Mutating a minibinder against a Myxococcus immunity protein domain

The target was the Immunity MXAN-0049 protein domain-containing protein from Myxococcus.

Target sequence: MSRRMGGKGVTDCLRNTLGYLFVSARFRQVLESSAGVDIEYLPIRLINHKGRREPGEFFVANVLGALDCMDMRRSEYEPSALRKGEVFGLRKLELDMSRIEPSRNLFRLTTMPRLIIARWELVQAMELAGLAGVSVSPVGTPVDL

Starting binder sequence: MLYIINVRGGDGTVSFRDLDTDEEIDEDEFAAIMATPGQMPADEAEIDEDGNIRVITIIKTDADGNEYEATQED

Predicted structure:
Amino acid sequence: MSRRMGGKGVTDCLRNTLGYLFVSARFRQVLESSAGVDIEYLPIRLINHKGRREPGEFFVANVLGALDCMDMRRSEYEPSALRKGEVFGLRKLELDMSRIEPSRNLFRLTTMPRLIIARWELVQAMELAGLAGVSVSPVGTPVDL
Amino acid sequence: MLYIINVRGGDGTVSFRDLDTDEEIDEDEFAAIMATPGQMPADEAEIDEDGNIRVITIIKTDADGNEYEATQED
């Protein structure tokens, strides 16, 4: 009785310690229809822990560019000593909505470029598509990033 | 309303490897490749038993899509 998506391991969003967005073809289709921005998709083959290729198509979804939209007064963070203008740790993220185009549903932050921010319209599309293994945390809630 | 997509997981360092030399690629070098549109740096990723990315193997290519061996100051 194992479903590939309900079993172990491979979902529509593959986790990693570096914050890159690894997606299935299903997630890519949602992004293409609902992110409101152009994304570079880099094809990648997945090799499982038994040395076998996982069936299906997978990609790194490379969101080019980043927005300078972090509200530094309301956010809780540690400044980076190594990268000027970036933050090292983040406990609470707040955003300046006036710096975000209304049609942009997906973007990264200049202050923490490995964070990927989605607008509710995109999150709703992800839920309607039934993507597995994709989760989100509301901006403005406590985090440890 | 806005959300952070939760992409972090696993318990180890993601390694980047050059396909031809089997040598580890520096994370900063990989990030620079990813920041350059039109490059196709990744070819394979190995995943662990829980589905987390462990190793990314790349083949460096020029902006025209021609493959290069990773032979220089990389």

All structures and outcomes described here were predicted by computer, and none was tested experimentally.

The I4F+G12A variant was predicted to keep the affinity of the starting binder, which remained the current lead. Ile4, in the binder's first strand, had rested against target Leu93 and Leu145. Phe4 retained both and also reached Leu115, Ile117, Pro138 and Val139, while binder Ala12 preserved the backbone hydrogen bond from Gly12 to target Thr17. This hydrophobic patch apparently had room for a ring, although the wider contact brought the pair no net gain.

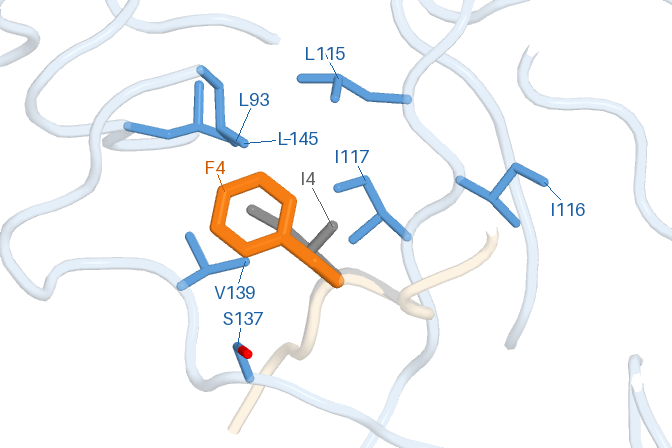
I4F near target Leu93, Leu115, Ile117 and Leu145, with the old side chain in gray, the new one in orange and target residues in blue. Only one of the repeated predictions is pictured each time, with dashes for its possible hydrogen bonds; the discussion ignores those that don't recur across predictions.

With V7M+G9F in place, the binder appeared in the model to match the current lead, and the pair was not kept. In the loop after the binder's first strand, Met7 extended beyond target Gly19 to Tyr20, Leu21 and Ile116, and Phe9 met target Arg15. However, the loop lost its backbone hydrogen bonds to target Asn16 and Thr17, so the new packing may only have offset the lost bonding.

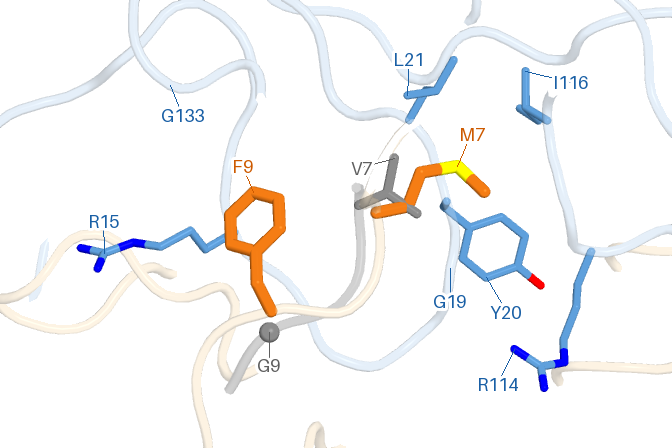
V7M and G9F with target Arg15, Gly19, Tyr20, Leu21 and Ile116.

P41E, in the binder's fourth strand, was predicted to favor binding, and this design became the current lead. Pro41 had lain against target Leu42, whereas Glu41 had no lasting contact with the target, so the contacts did not explain the gain. Proline lacks a backbone amide hydrogen and fits poorly in many strands, and its removal may have helped the binder's own structure.

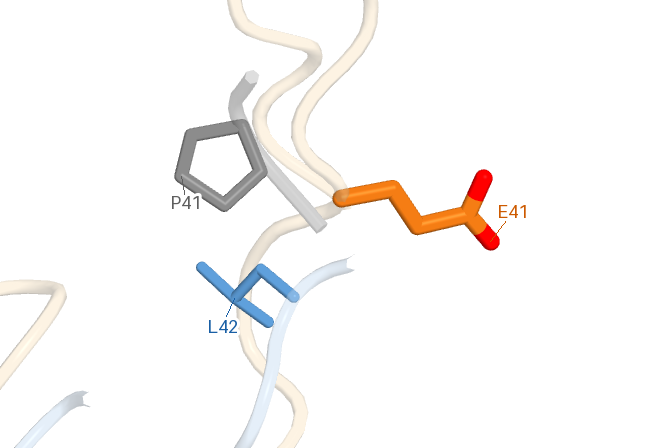
P41E beside target Leu42.

On the next prediction, E49L would make binding much weaker, and it was discarded. Glu49, in a binder loop, had rested against target His49. With leucine there, the binder could not be placed reliably on the target. A polar, acidic side chain may suit this histidine neighbor better than a hydrophobic one, but there was no dependable structure to confirm it.

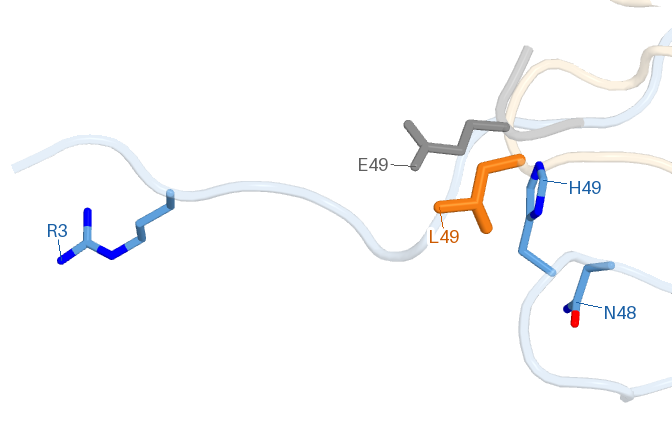
E49L near target Arg3, Asn48 and His49.

In terms of predicted binding, A31S+E46I made the binder far superior to the current lead, and both mutations were carried forward. Position 31, in the binder's helix, only grazed target Tyr20 before and after, and position 46, in its fifth strand, likewise only grazed target Ile47. These contacts did not account for so large a gain. Isoleucine favors strands and may have steadied this one, but neither mutation was tested alone.

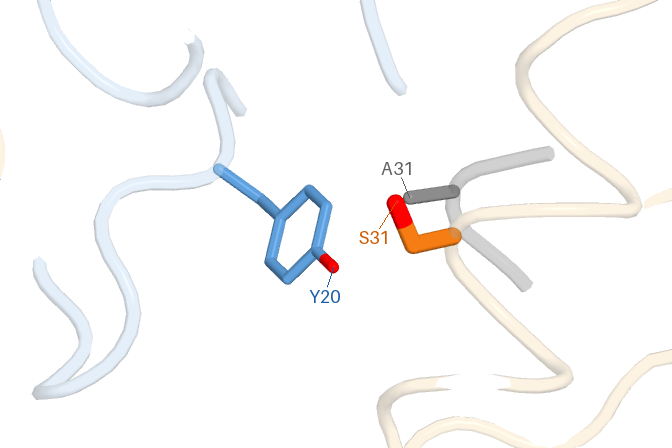
A31S beside target Tyr20.

As far as modelled binding went, F30W+P37V was highly detrimental and was dropped. Phe30 in the binder's helix had contacted target Tyr20, and Pro37 in the following loop had contacted target Leu64. The variant yielded no trustworthy complex. The larger ring might have crowded its site, or the loop might have needed the rigidity of proline, and this design could not separate the two possibilities.

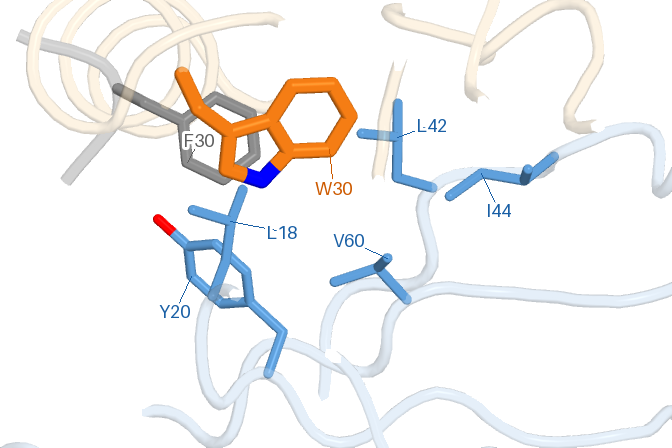
F30W among target Leu18, Tyr20, Leu42, Ile44 and Val60.

The E44I variant was predicted to lose much of its affinity and was rejected. Glu44, in the binder's fifth strand, had formed a salt bridge with target Arg45 and lain along both Arg45 and Ile47. Ile44 made no stable target contact, and distant interactions also vanished, including the salt bridge from binder Glu27 to target Arg114. A short, uncharged side chain apparently could not anchor this strand, and the loss seemed to spread across the interface.

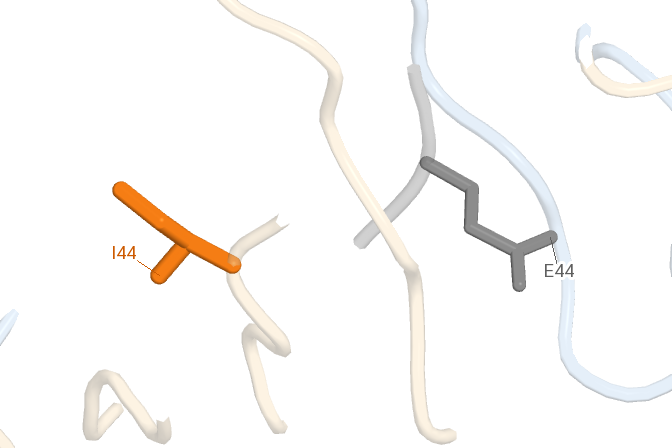
E44I, with the earlier binder superimposed on the new pose and no target residue near enough to draw.

With A45G in place, the binder was computed to underperform the current lead, so alanine stayed. Gly45 kept the backbone hydrogen bonds that joined the binder's fifth strand to target Arg45 and Ile47, but it lacked the methyl group that had touched target Ile44. New contacts elsewhere, including a hydrogen bond from binder Ser31 to target Arg114, did not compensate. Lost packing and the greater flexibility of glycine were both plausible causes.

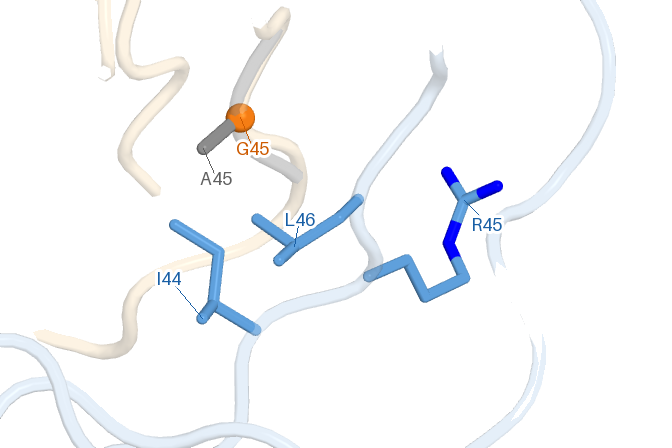
A45G alongside target Ile44, Arg45 and Leu46.

I5V, within the binder's first strand, disfavored binding in the model and was not adopted. Ile5 had contacted target Ile116 and Ala118. Valine, shorter by one carbon, maintained the packing and backbone hydrogen bonding with Ile116 but no longer reached Ala118. Because both residues suit a strand well, the likelier explanation was a less completely filled hydrophobic site.

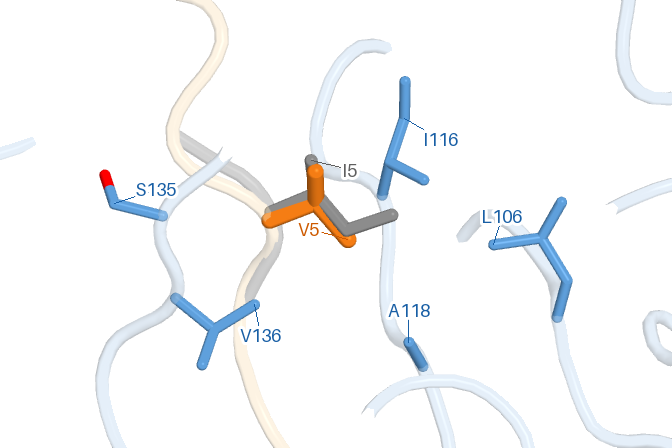
I5V near target Leu106, Ile116, Ala118 and Val136.

According to the prediction, Y3K would leave binding essentially unchanged, and tyrosine was retained. Tyr3, also in the binder's first strand, had spread across target Trp120, Val123, Val136, Ser137 and Pro138. Lys3 held only the two valines, along with the backbone hydrogen bond to target Ala118. Its hydrocarbon stem may have supplied the packing that mattered, making the aromatic ring less important than its broad footprint suggested.

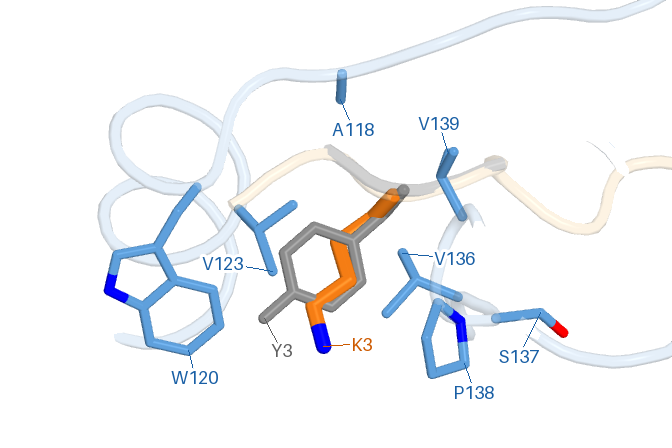
Y3K with target Trp120, Val123, Val136 and Pro138.

For binding the target, P37R+E49D was expected to make the binder inferior to the current lead, and it was set aside. Binder Arg37 kept the contact of proline with target Leu64, reached Glu40 and formed a salt bridge with Asp38. Binder Asp49 still touched target His49, while binder Ile4 lost target Leu145. The new salt bridge was thus not enough to improve the design, and the cost could have come from either a looser loop or the shorter acid.

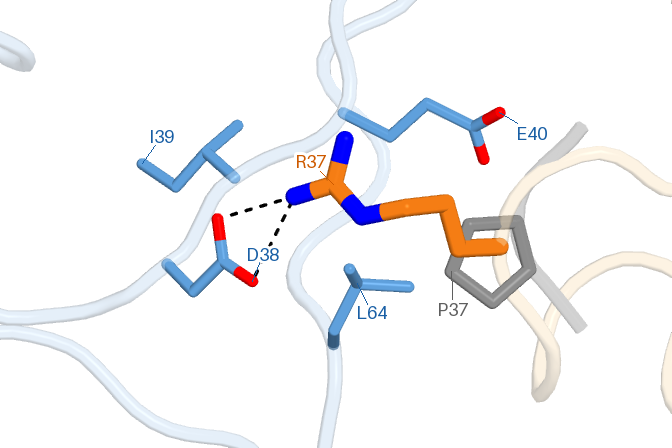
P37R near target Asp38, Glu40 and Leu64.

Where predicted binding was concerned, I4W+I53L was severely detrimental, and neither mutation was kept. Binder Trp4 preserved its backbone bonding to target Ser137, but its side chain met Leu115, Ser137 and Val139 instead of Leu93 and Leu145. Leu53, in a binder loop, retained target Leu14 and Phe22 and added Asn16. Since phenylalanine at position 4 had held both Leu93 and Leu145, tryptophan may have been too bulky for the patch, although a cost from I53L could not be excluded.

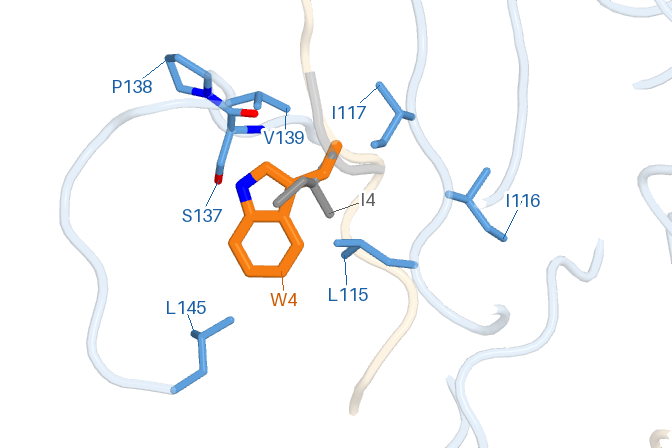
I4W among target Leu115, Ile117, Ser137, Val139 and Leu145.

The E44V+I56M variant was computed to lose a great deal of affinity and was abandoned. Met56, in the binder's sixth strand, kept target Phe22 and additionally reached target Ile44 and Leu46. Binder Val44, however, gave up the salt bridge and packing of glutamate, and binder Gly12 lost its hydrogen bond to target Thr17. The resemblance to E44I pointed to position 44 as the probable cause and left the value of Met56 unknown.

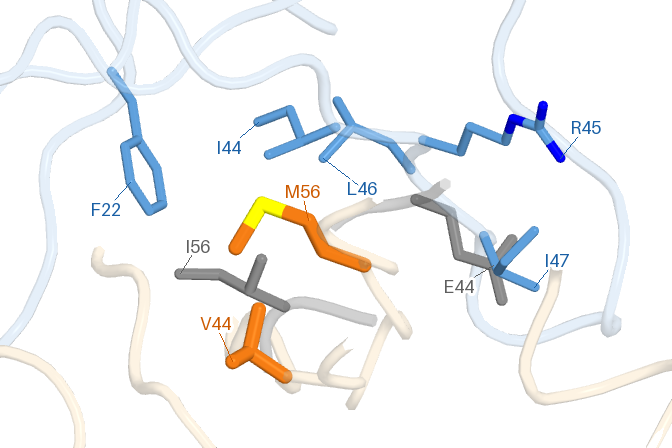
I56M and E44V with target Phe22, Ile44, Arg45, Leu46 and Ile47, the earlier binder being superimposed on the new pose.

With E44R in place, the binder appeared in the model to fall short of the current lead, and glutamate stayed. Binder Arg44 still lay along target Arg45 and Ile47, but it put a positive charge beside Arg45 where the salt bridge had been. The loss was smaller than in the isoleucine and valine designs. Together, these variants suggested that a long side chain preserved useful packing here and that a negative charge added to it.

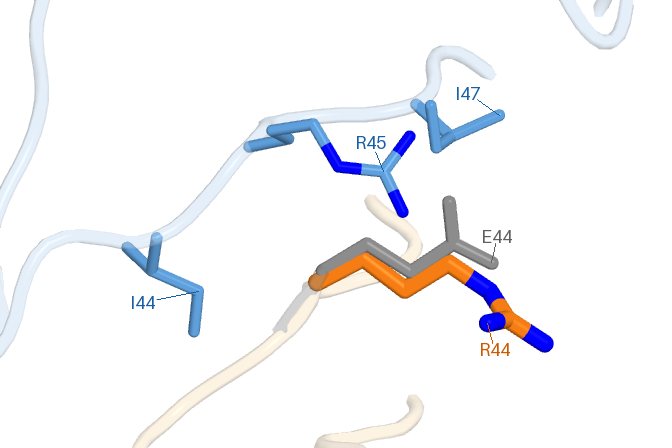
E44R next to target Ile44, Arg45 and Ile47.

L2M+I53R, within the binding region, was predicted to disfavor binding strongly and was discarded. Binder Leu2 had nestled among target Leu95, Met97, Ile117, Arg119 and Val139. Binder Ile53 had contacted target Leu14 and Phe22, with its backbone bonded to Arg15. No reliable binding arrangement emerged for the variant. Placing a charge against hydrophobic residues and near an arginine seemed the more disruptive change, but the two mutations were not separated.

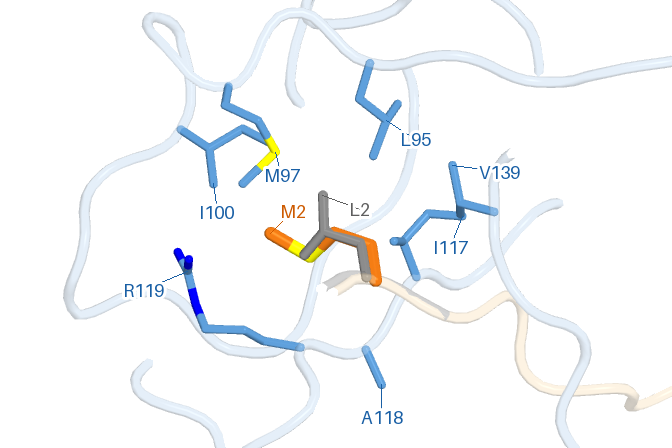
L2M among target Leu95, Met97, Ile117, Arg119 and Val139.

On this round's prediction, T71V would make binding much stronger, and the design became the current lead. Thr71, in the binder's seventh strand, had made no lasting target contact, and Val71 merely brushed target Leu18. Larger changes occurred elsewhere: binder Val7 gained target Tyr20 and Leu21, and binder Val14 gained target Thr17, while binder Phe16 lost Tyr20 and binder Glu27 lost Leu18 and its salt bridge to Arg114. Replacing a hydroxyl with a methyl group may have altered the binder's internal packing and reseated it on this target loop.

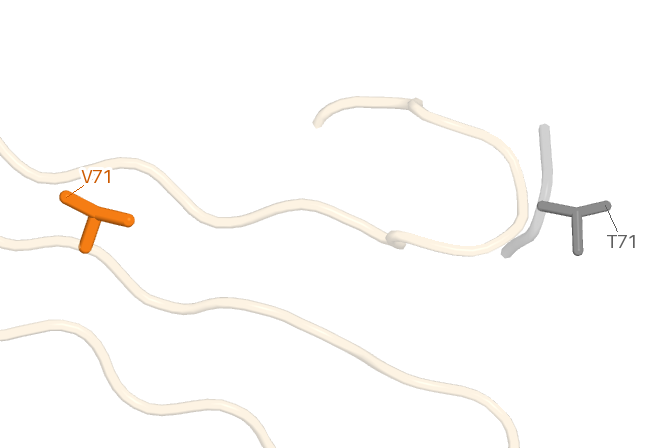
T71V, with the earlier binder superimposed on the new pose and no target residue within drawing range.

In terms of modelled binding, F16I left the binder on par with the current lead and was not carried forward. Phe16, in the binder's second strand, had touched target Leu18, whereas Ile16 had no persistent target contact. Binder Ala70 also lost Leu18, while binder Gln72 gained target Asn16. The ring's contact therefore seemed dispensable, or was balanced by small adjustments nearby.

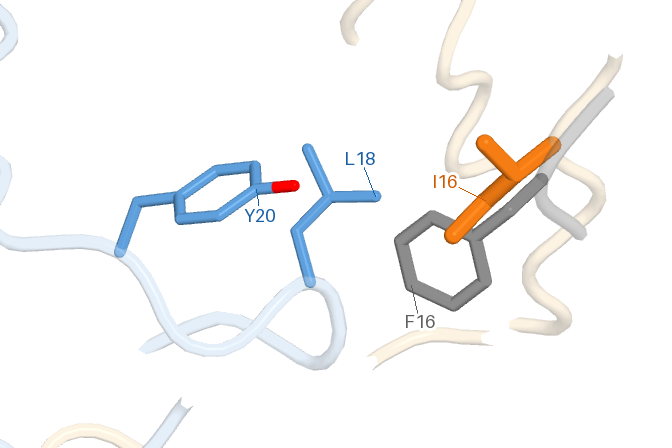
F16I near target Leu18 and Tyr20.

As far as computed binding went, M1D was neutral, and methionine was retained. At the binder's amino terminus, both residues formed a backbone hydrogen bond with target Trp120. That bond requires no particular side chain, which probably explained why an acid could replace a hydrophobic residue.

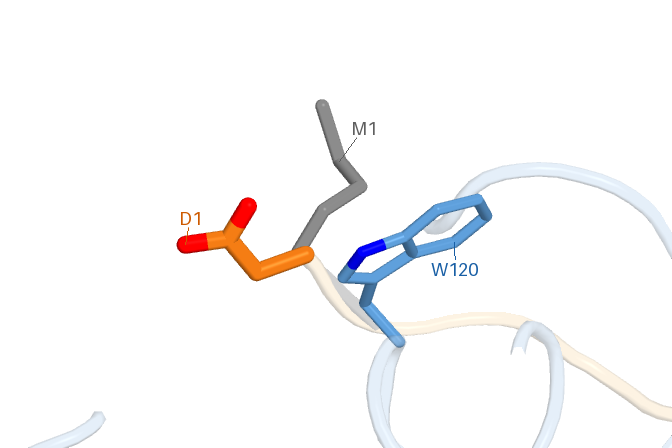
M1D beside target Trp120.

The best design overall combined A31S+P41E+E46I+T71V. It was predicted to bind far better than the starting binder, and its interface was modelled with confidence.

Final binder sequence: MLYIINVRGGDGTVSFRDLDTDEEIDEDEFSAIMATPGQMEADEAIIDEDGNIRVITIIKTDADGNEYEAVQED

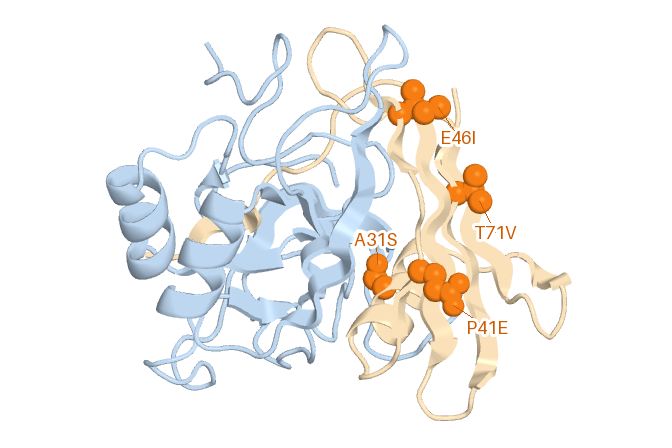
The whole final complex, with the target in pale blue, the binder in pale orange and the side chains that differ from the start as orange spheres.

The predictions favored a binder that hydrogen bonded to the target's backbone along two separate strands and supported each with well-fitted side chains. In the first, binder Leu2, Ile4 and Ile5 covered the hydrophobic surface around target Leu93, Leu95, Ile117 and Ala118. Position 5 preferred the reach of isoleucine to that of valine, and position 4 accepted phenylalanine, while positions 1 and 3 tolerated charged residues. In the other strand, position 44 called for a long acidic side chain against target Arg45, and position 45 preferred alanine to glycine, with glutamate best left at position 49 beside target His49. Binder Val7, Gly9 and Ile53 held the target segment from Leu14 to Leu21, although their side chains were never varied alone.

The predictions argued against short hydrophobic or positive residues at position 44 and against leucine at 49. They also cautioned, from paired mutations only, against tryptophan at 4 or 30, arginine at 53 and replacement of Pro37. Added contacts did not by themselves improve a design. The computed gains came from Glu41, Val71 and the pair Ser31 and Ile46, all of which had little or no target contact when introduced. This suggested keeping the anchoring residues intact and refining the surrounding positions that shape how the binder presents them.